# Helices, strands and a tyrosine: a minibinder for a LytTR-type domain

A tyrosine stands at the start of a strand in our target, an HTH LytTR-type domain-containing protein from Bacteroidia, with arginines and leucines nearby. Facing it is a 66-residue minibinder built from helices and short strands. Every structure and binding outcome here is computed, not measured.

Target sequence: MNTQFLTSELHNKRILLKCSRSIEFIEVEKIIRIESLRAYCRVCIINENAILLSCPLKAIEEKLSVYSIFFRSHKSHLINMLYVKNYHSDKGIKLADGSYVPLALKMKSAFLEKMETIFGLTSK

Starting binder: SSSEKEELLLAALREAFLAYLRERNIDLSDEEEEELFREAIKELRELLKKFGADNVRVIFPWDFEN

Predicted starting complex, target first:
């Protein structure tokens, strides 16, 4: 991902996680995507090891809800729209880490509208 | 070592589990606690095997609402 983001709102923003013996932070601008596992989520971070977080996806999604660039593409995935590379109807959403993420059929029009809002300057 | 890292993670998981129960005033028998903890350990071990323990950072927050 280039070092220039379209919005400065995420610069130095962190989510705070309270643990029994520590306080942990995740830099919001570095989150690429979050994958739901059973009792855990896997938070994929640009240029860093992923985080296994012992919470439901809904819980971390609620903490991130103040940031408009996150999108729930599927029951199993929350993505950062700033890392979207493209969309293929057969494969789903491609992100900057090379991964493909599912897009639920009911979310397709919302995703395309959001892509247009965020990236419309580059799609013309 | 990998074994030492796993033992520390299991201790942290138990602490987080107990803190969660205390915060919500959930009263479980010793047997119920051990069964739930055993299940949580099993899933954590599966995930560490799948992704590689050295390739992930594990965090156990207790302040999430469920």
């Amino acid at each position: 991902m280039n070092t220039q983001f379209l919005t400065s709102e995420l610069h130095n923003k962190r989510i705070l996680l309270k643990c029994s013996r520590s306080i942990e932070f995740i830099e919001v601008e570095k989150i690429i995507r979050i994958e739901s596992l059973r009792a855990y989520c896997r938070v994929c971070i640009i240029n860093e090891n992923a985080i296994l977080l012992s919470c439901p996806l809904k819980a971390i999604e609620e903490k991130l809800s103040v940031y408009s660039i996150f999108f729930r593409s599927h029951k199993s995935h929350l993505i950062n729209m700033l890392y979207v590379k493209n969309y293929h109807s057969d494969k789903g959403i491609k992100l900057a880490d090379g991964s493909y993420v599912p897009l639920a059929l009911k979310m397709k029009s919302a995703f395309l509208e959001k892509m247009e809002t965020i990236f419309g300057l580059t799609s013309k | 070592s990998s074994s030492e890292k796993e033992e520390l993670l299991l201790a942290a998981l138990r602490e987080a589990f107990l803190a969660y129960l205390r915060e919500r005033n959930i009263d479980l028998s010793d047997e119920e606690e051990e069964e739930l903890f055993r299940e949580a350990i099993k899933e954590l071990r599966e995930l560490l095997k799948k992704f590689g323990a050295d390739n992930v950072r594990v965090i156990f927050p207790w302040d999430f609402e469920n």

All mutations are in the binder. Each variant is made from, and compared with, the current lead, meaning the best design so far.

## The binder's strands and loops

Problem: True or false: tryptophan 62 to isoleucine weakens predicted binding.

Solution: False, predicted binding strengthens, and this variant becomes the current lead. Ile62, on the binder's second strand, keeps the backbone pairing with target Lys18 and the packing against target Lys18 and Cys19, but gives up a hydrogen bond to the Cys19 backbone. Binder Glu23 gains a salt bridge to target Lys18. The bulky ring seems unnecessary, and isoleucine generally suits strands.

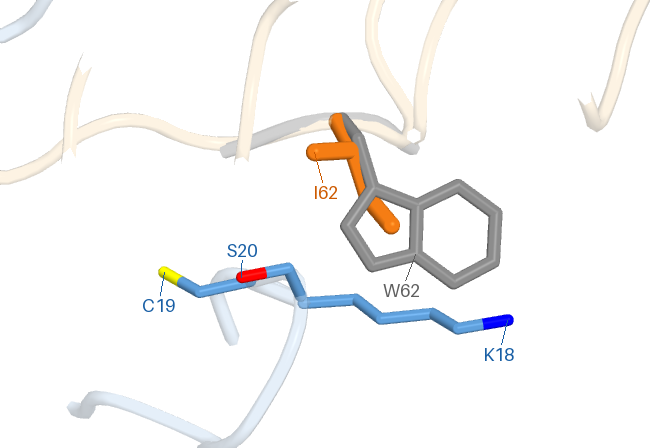
Tryptophan 62 to isoleucine beside target Lys18, Cys19 and Ser20, with the old side chain gray, the new one orange and target residues blue. Dashes in these pictures mark polar contacts in a single prediction; some don't hold up in repeat predictions, and the text doesn't count them.

Problem: The aspartate 54 to glutamine variant and the current lead are predicted to bind about equally. True or false?

Solution: True, so the lead stays. This binder loop residue hydrogen bonds to target Asn49 through its backbone, which glutamine does just as aspartate does.

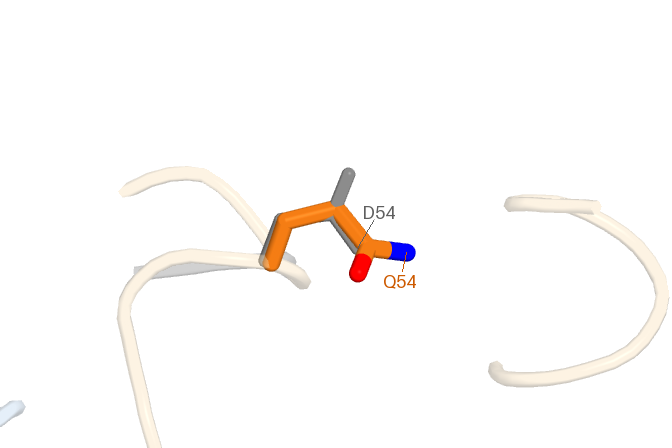
Aspartate 54 to glutamine, with no target residue near enough to draw.

Problem: Should I prioritize valine 56 to phenylalanine with glutamate 65 to arginine?

Solution: No, predicted binding falls. On the first strand, Phe56 keeps valine's contact with target Leu52 and reaches target Arg42, while Arg65 loses glutamate's faint touch on target Pro56 and Ala59. The binder's links to target Lys18 (from Glu23) and Asn49 (from Asp54) also go. Either mutation could be responsible.

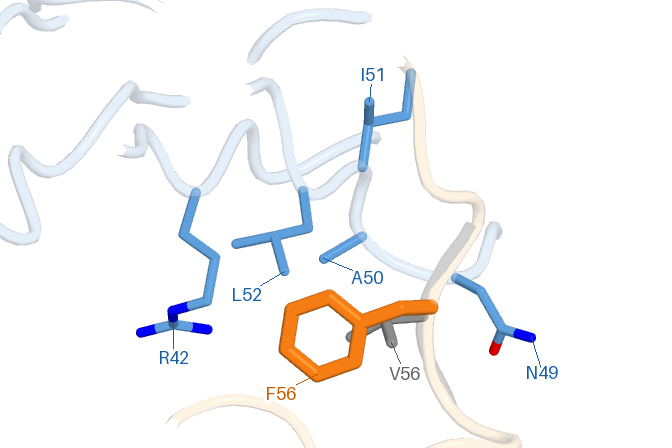
Valine 56 to phenylalanine among target Arg42, Ala50 and Leu52.

## The helices around target Tyr40

Problem: I only have budget for predicted improvements. Does alanine 40 to leucine with glutamate 43 to glutamine qualify?

Solution: It qualifies: predicted binding goes up, and both mutations join the lead. On the second helix, Ala40 only grazes target Tyr40, whereas Leu40 hydrogen bonds to it through its own backbone. Gln43 gives up the salt bridge to target Arg38 but still rests against Arg38 and Tyr40 and bonds to the target's Ala39 backbone. The helix may sit better, though the credit cannot be divided.

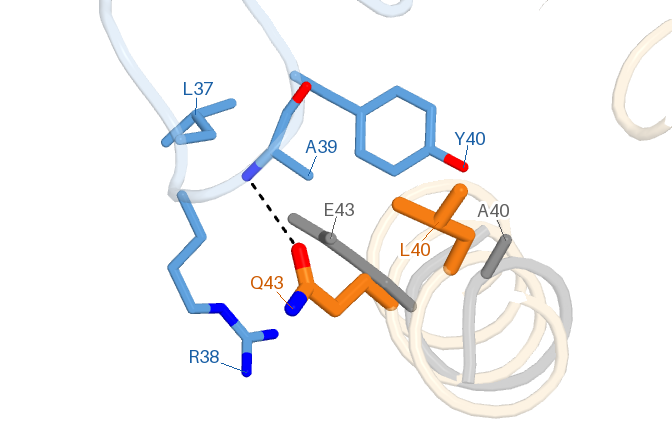
Alanine 40 to leucine and glutamate 43 to glutamine beside target Leu37, Arg38, Ala39 and Tyr40.

Problem: True or false: leucine 40 to phenylalanine with valine 58 to tyrosine weakens predicted binding.

Solution: True, and severely: no reliable complex emerges. In the lead, binder Leu40 bonds to target Tyr40 and binder Val58 brushes target Leu52. The larger rings may crowd these spots, but there are no new contacts to check.

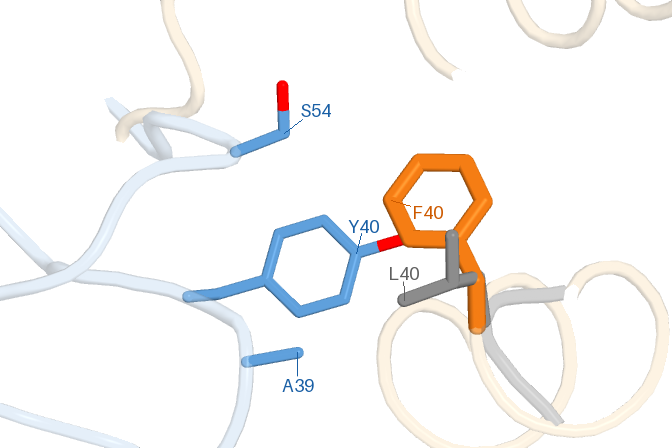
Leucine 40 to phenylalanine, overlaid on the lead's pose near target Ala39, Tyr40 and Ser54.

Problem: Alanine 12 to glycine with glutamate 39 to leucine leaves modelled binding about the same. True or false?

Solution: True, and the lead is unchanged. Binder position 12 has no lasting target contact either way, and Leu39 loses only glutamate's marginal touch on target Arg38. Both helical positions appear peripheral.

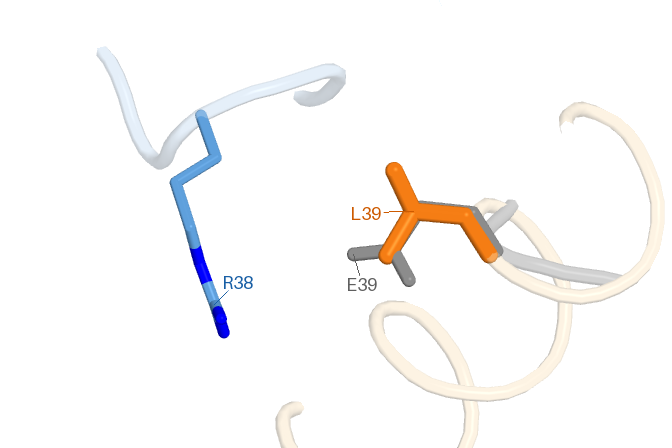
Glutamate 39 to leucine near target Arg38.

## The paired strand and the helices beside it

Problem: Should I prioritize isoleucine 59 to asparagine with phenylalanine 60 to glutamate?

Solution: No, predicted binding drops steeply, with no trustworthy pose. Binder Ile59 pairs its backbone with target Leu52 and Ser54 and nestles against target Leu17, Glu24, Ile51 and Leu53. Binder Phe60 lies on target Ser54. Polar replacements are probably costly on this largely hydrophobic patch.

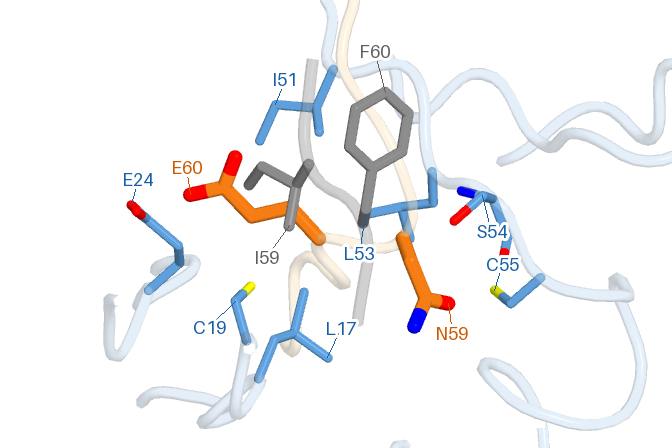
Isoleucine 59 to asparagine and phenylalanine 60 to glutamate, overlaid on the lead's pose near target Leu17, Ile51, Leu53 and Ser54.

Problem: My budget covers only predicted gains. Does leucine 13 to histidine with glutamine 43 to glutamate qualify?

Solution: It doesn't; predicted binding goes down. His13, on the first helix, turns a slight contact with target Tyr40 into a hydrogen bond, and Glu43 bonds to the backbone of target Arg38 as well as Ala39. Meanwhile, binder Glu15 loses its bond to target Ser20, and binder Phe51 leaves target Leu37. The new bonds may not repay the cost of shielding polar groups from water.

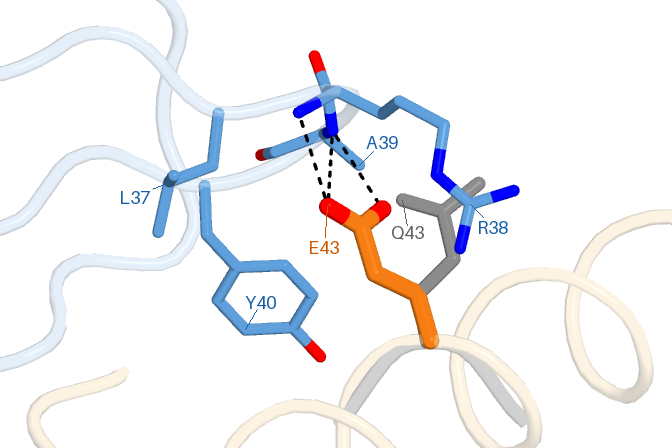
Glutamine 43 to glutamate beside target Leu37, Arg38, Ala39 and Tyr40.

Problem: True or false: leucine 40 to isoleucine with leucine 48 to isoleucine weakens predicted binding.

Solution: True, by a wide margin. Binder Ile40 leans on target Tyr40 without the backbone hydrogen bond, and Ile48 loses a light touch on target Leu52. Binder Gln43 abandons target Arg38 and Ala39 for Leu52. Isoleucine branches close to the backbone, which may shift this helix.

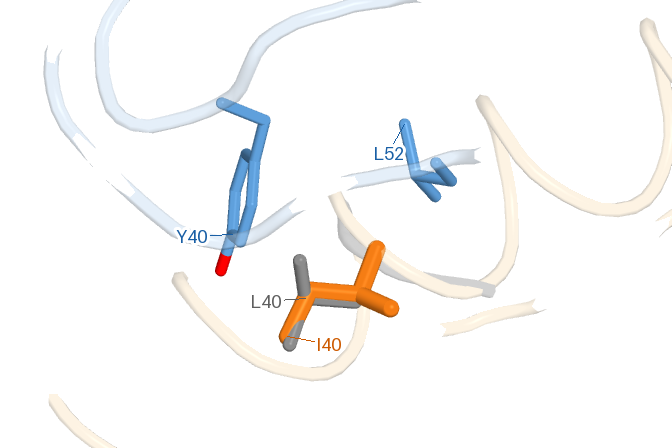
Leucine 40 to isoleucine near target Tyr40 and Leu52, with the old binder overlaid on the new pose.

Problem: The variant with asparagine 55 to tryptophan and arginine 57 to tryptophan matches the lead in predicted binding. True or false?

Solution: False; it is predicted to be much worse, with no dependable pose. Binder Asn55 merely skims target Asn49 and Ala50, but binder Arg57 forms a salt bridge with target Glu24, lies on Ile51 and pairs its backbone with Ala50 and Leu52. Lost charge, added bulk or both could upset that pairing.

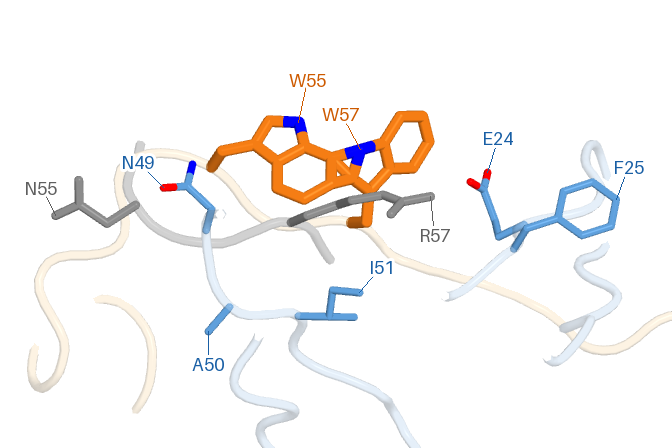
Asparagine 55 to tryptophan and arginine 57 to tryptophan, overlaid on the lead's pose near target Glu24, Asn49, Ala50 and Ile51.

## Along target Leu37 to Arg42

Problem: Should I prioritize phenylalanine 51 to tyrosine?

Solution: There is no particular reason to, as predicted binding is unchanged. On the binder's second helix, Tyr51 still lies against target Arg42 and adds a hydrogen bond to it, but loses phenylalanine's contact with target Leu37. The trade looks even, and the lead keeps Phe51.

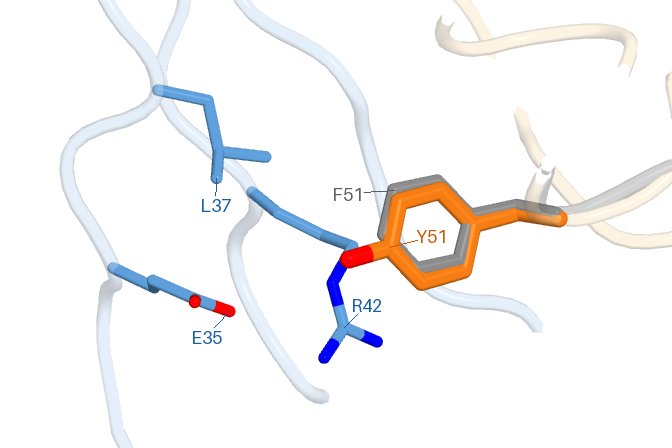
Phenylalanine 51 to tyrosine near target Glu35, Leu37 and Arg42.

Problem: I can only afford predicted improvements. Does leucine 40 to isoleucine with glutamine 43 to isoleucine qualify?

Solution: It doesn't; predicted binding falls sharply. Binder Ile40 again touches target Tyr40 without the backbone bond. Ile43 meets target Leu37 in place of Arg38 and Tyr40, and its side chain cannot hydrogen bond to target Ala39. Binder Leu44 leaves target Tyr40, and binder Glu46 loses its salt bridge to target Arg38. Ile40 is a suspect in both variants carrying it, but neither isolates it.

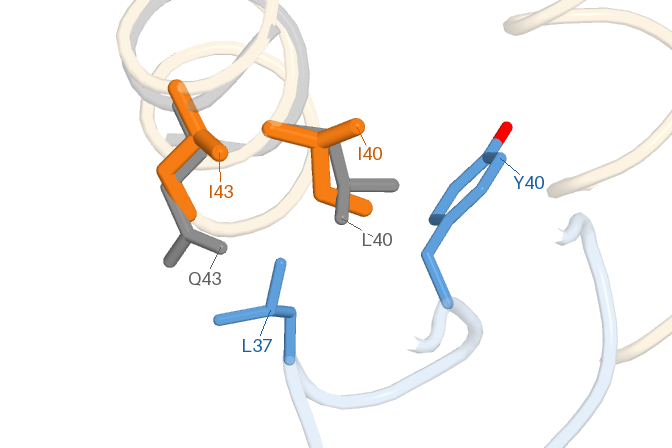
Leucine 40 to isoleucine and glutamine 43 to isoleucine near target Leu37 and Tyr40, with the old binder overlaid on the new pose.

Problem: True or false: leucine 13 to aspartate with phenylalanine 51 to histidine weakens predicted binding.

Solution: True. Binder Asp13 swaps faint contacts with target Tyr40 and Ser54 for a hydrogen bond to target Ser20, while binder Glu15 loses its own. His51 keeps target Arg42 but loses Leu37, as Tyr51 does without penalty. That casts some suspicion on position 13, where both polar replacements accompany a predicted decline.

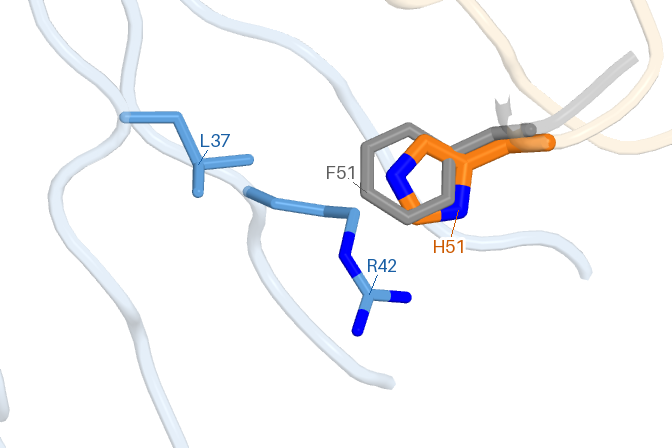
Phenylalanine 51 to histidine beside target Leu37 and Arg42.

Problem: Glutamate 39 to proline with arginine 57 to glutamate leaves modelled binding about equal. True or false?

Solution: False; it is predicted to be far weaker, and no convincing pose forms. Binder Glu39 hardly meets target Arg38, but proline tends to break helices. Binder Glu57 would face target Glu24 with a like charge in place of the salt bridge. Either could explain the result.

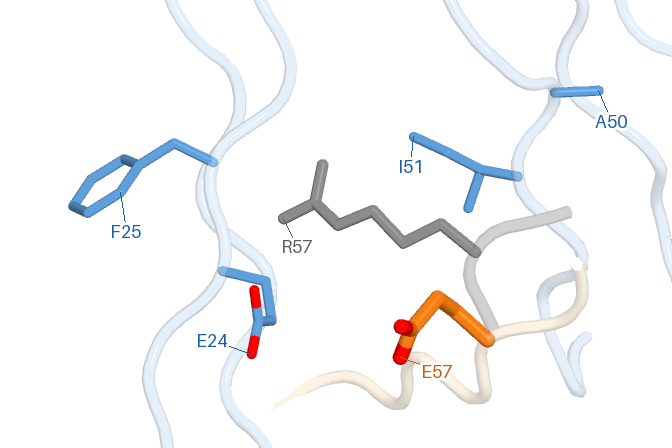
Arginine 57 to glutamate, overlaid on the lead's pose near target Glu24, Phe25, Ala50 and Ile51.

Problem: Should I prioritize phenylalanine 17 to histidine?

Solution: No, predicted binding falls a long way. Phe17, on the first helix, has no persistent target contact, and His17 only grazes target Tyr40. Yet binder Leu40 loses its hydrogen bond to Tyr40, and binder Gln43 leaves target Arg38. Phe17 may support the binder's own core, holding the contacting helix in place.

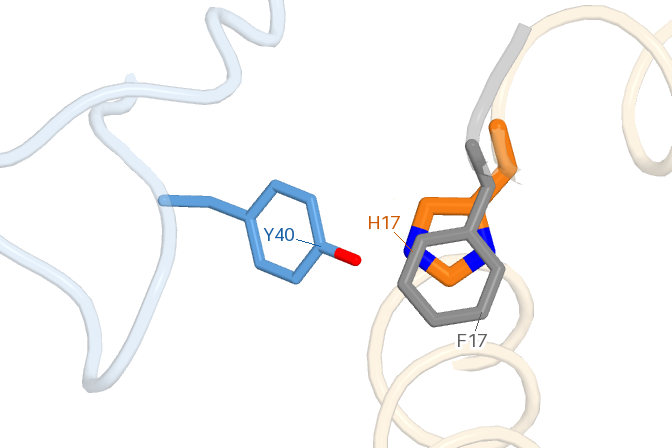
Phenylalanine 17 to histidine near target Tyr40, with the old binder overlaid on the new pose.

## Where the second helix meets the strands

Problem: With budget only for predicted gains, does leucine 47 to isoleucine with isoleucine 62 to asparagine qualify?

Solution: It doesn't; predicted binding is flat, so the lead stays. Binder Ile47 keeps target Leu37 and Tyr40 and adds Leu52. Asn62 retains the backbone pairing with target Lys18, loses the packing against it, and hydrogen bonds to target Ser20. The mutations may each be neutral, or may cancel.

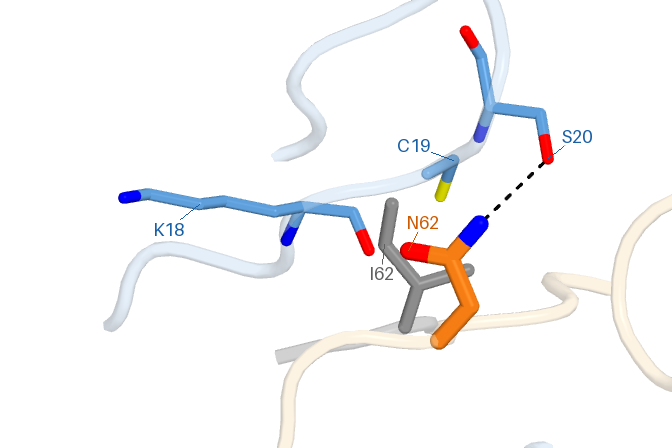
Isoleucine 62 to asparagine beside target Lys18, Cys19 and Ser20.

Problem: True or false: leucine 44 to isoleucine with phenylalanine 60 to leucine weakens predicted binding.

Solution: True, drastically, leaving no credible complex. In the lead, binder Leu44 rests on target Tyr40 and binder Phe60 on target Ser54. Both replacements are hydrophobic, so shape probably matters at one position or both.

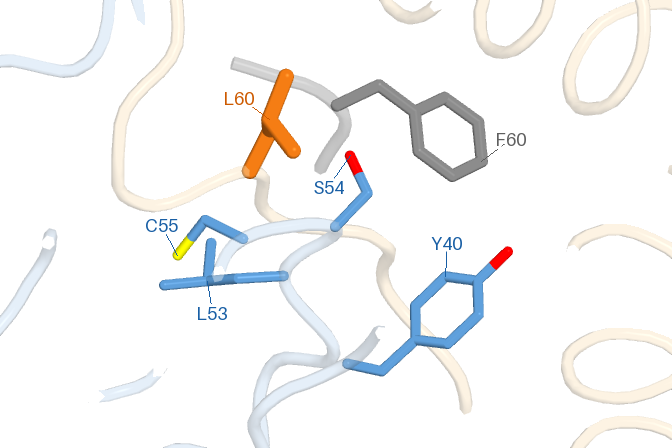
Phenylalanine 60 to leucine, overlaid on the lead's pose near target Tyr40, Leu53, Ser54 and Cys55.

Problem: The variant with leucine 47 to isoleucine and valine 56 to leucine is predicted to bind about as well as the lead. True or false?

Solution: False; it is predicted to bind better and becomes the lead. Binder Ile47 again adds target Leu52, and Leu56 extends from Leu52 to target Arg42 and Ala50. Binder Val58 also settles on Leu52, and binder Asp63 pairs its backbone with target Lys18. Fuller hydrophobic packing around Leu52 is a plausible reason, though neither mutation is tested alone.

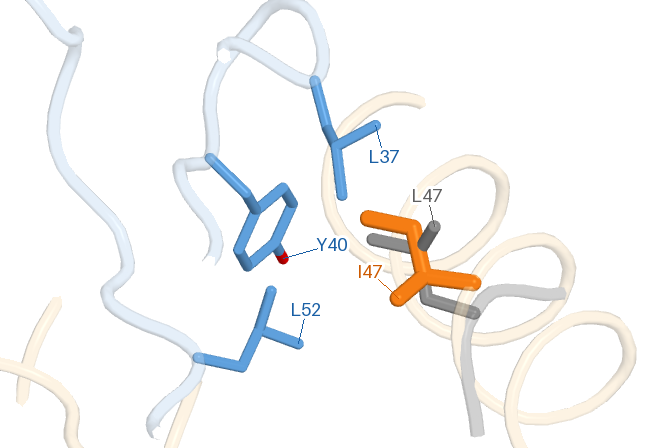
Leucine 47 to isoleucine among target Leu37, Tyr40 and Leu52.

## What this target wants

That variant is the best overall, carrying Leu40, Gln43, Ile47, Leu56 and Ile62. Its modelled interface is confident, and its predicted binding is far better than the starting design's.

Final binder: SSSEKEELLLAALREAFLAYLRERNIDLSDEEEEELFRELIKQLREILKKFGADNLRVIFPIDFEN

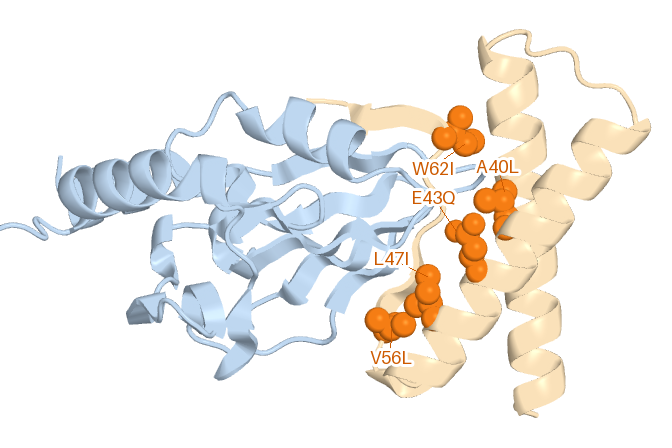
The final complex, with the target pale blue, the binder pale orange and side chains that differ from the start as orange spheres.

The predictions favor a binder that pairs backbones with target Leu16, Lys18, Ala50, Leu52 and Ser54. Along those strands, they favor a positive Arg57 opposite target Glu24, hydrophobic Ile59 and Phe64 around target Leu17, aromatic Phe60 over target Ser54, and isoleucine over tryptophan at 62.

On the binder's second helix, the favored set is Leu40 and Leu44 by target Tyr40, a hydrogen-bonding Gln43 at target Ala39, an acidic Glu46 at target Arg38, and phenylalanine or tyrosine at 51 against target Arg42. Medium-sized hydrophobic Ile47 and Leu56 close around target Leu52.

The clearest predicted warning is against histidine in place of binder Phe17, despite its lack of steady target contact. Paired mutations also argue, less directly, against isoleucine or phenylalanine at binder position 40, polar residues at 13 and 59, and replacing Arg57 or Phe60.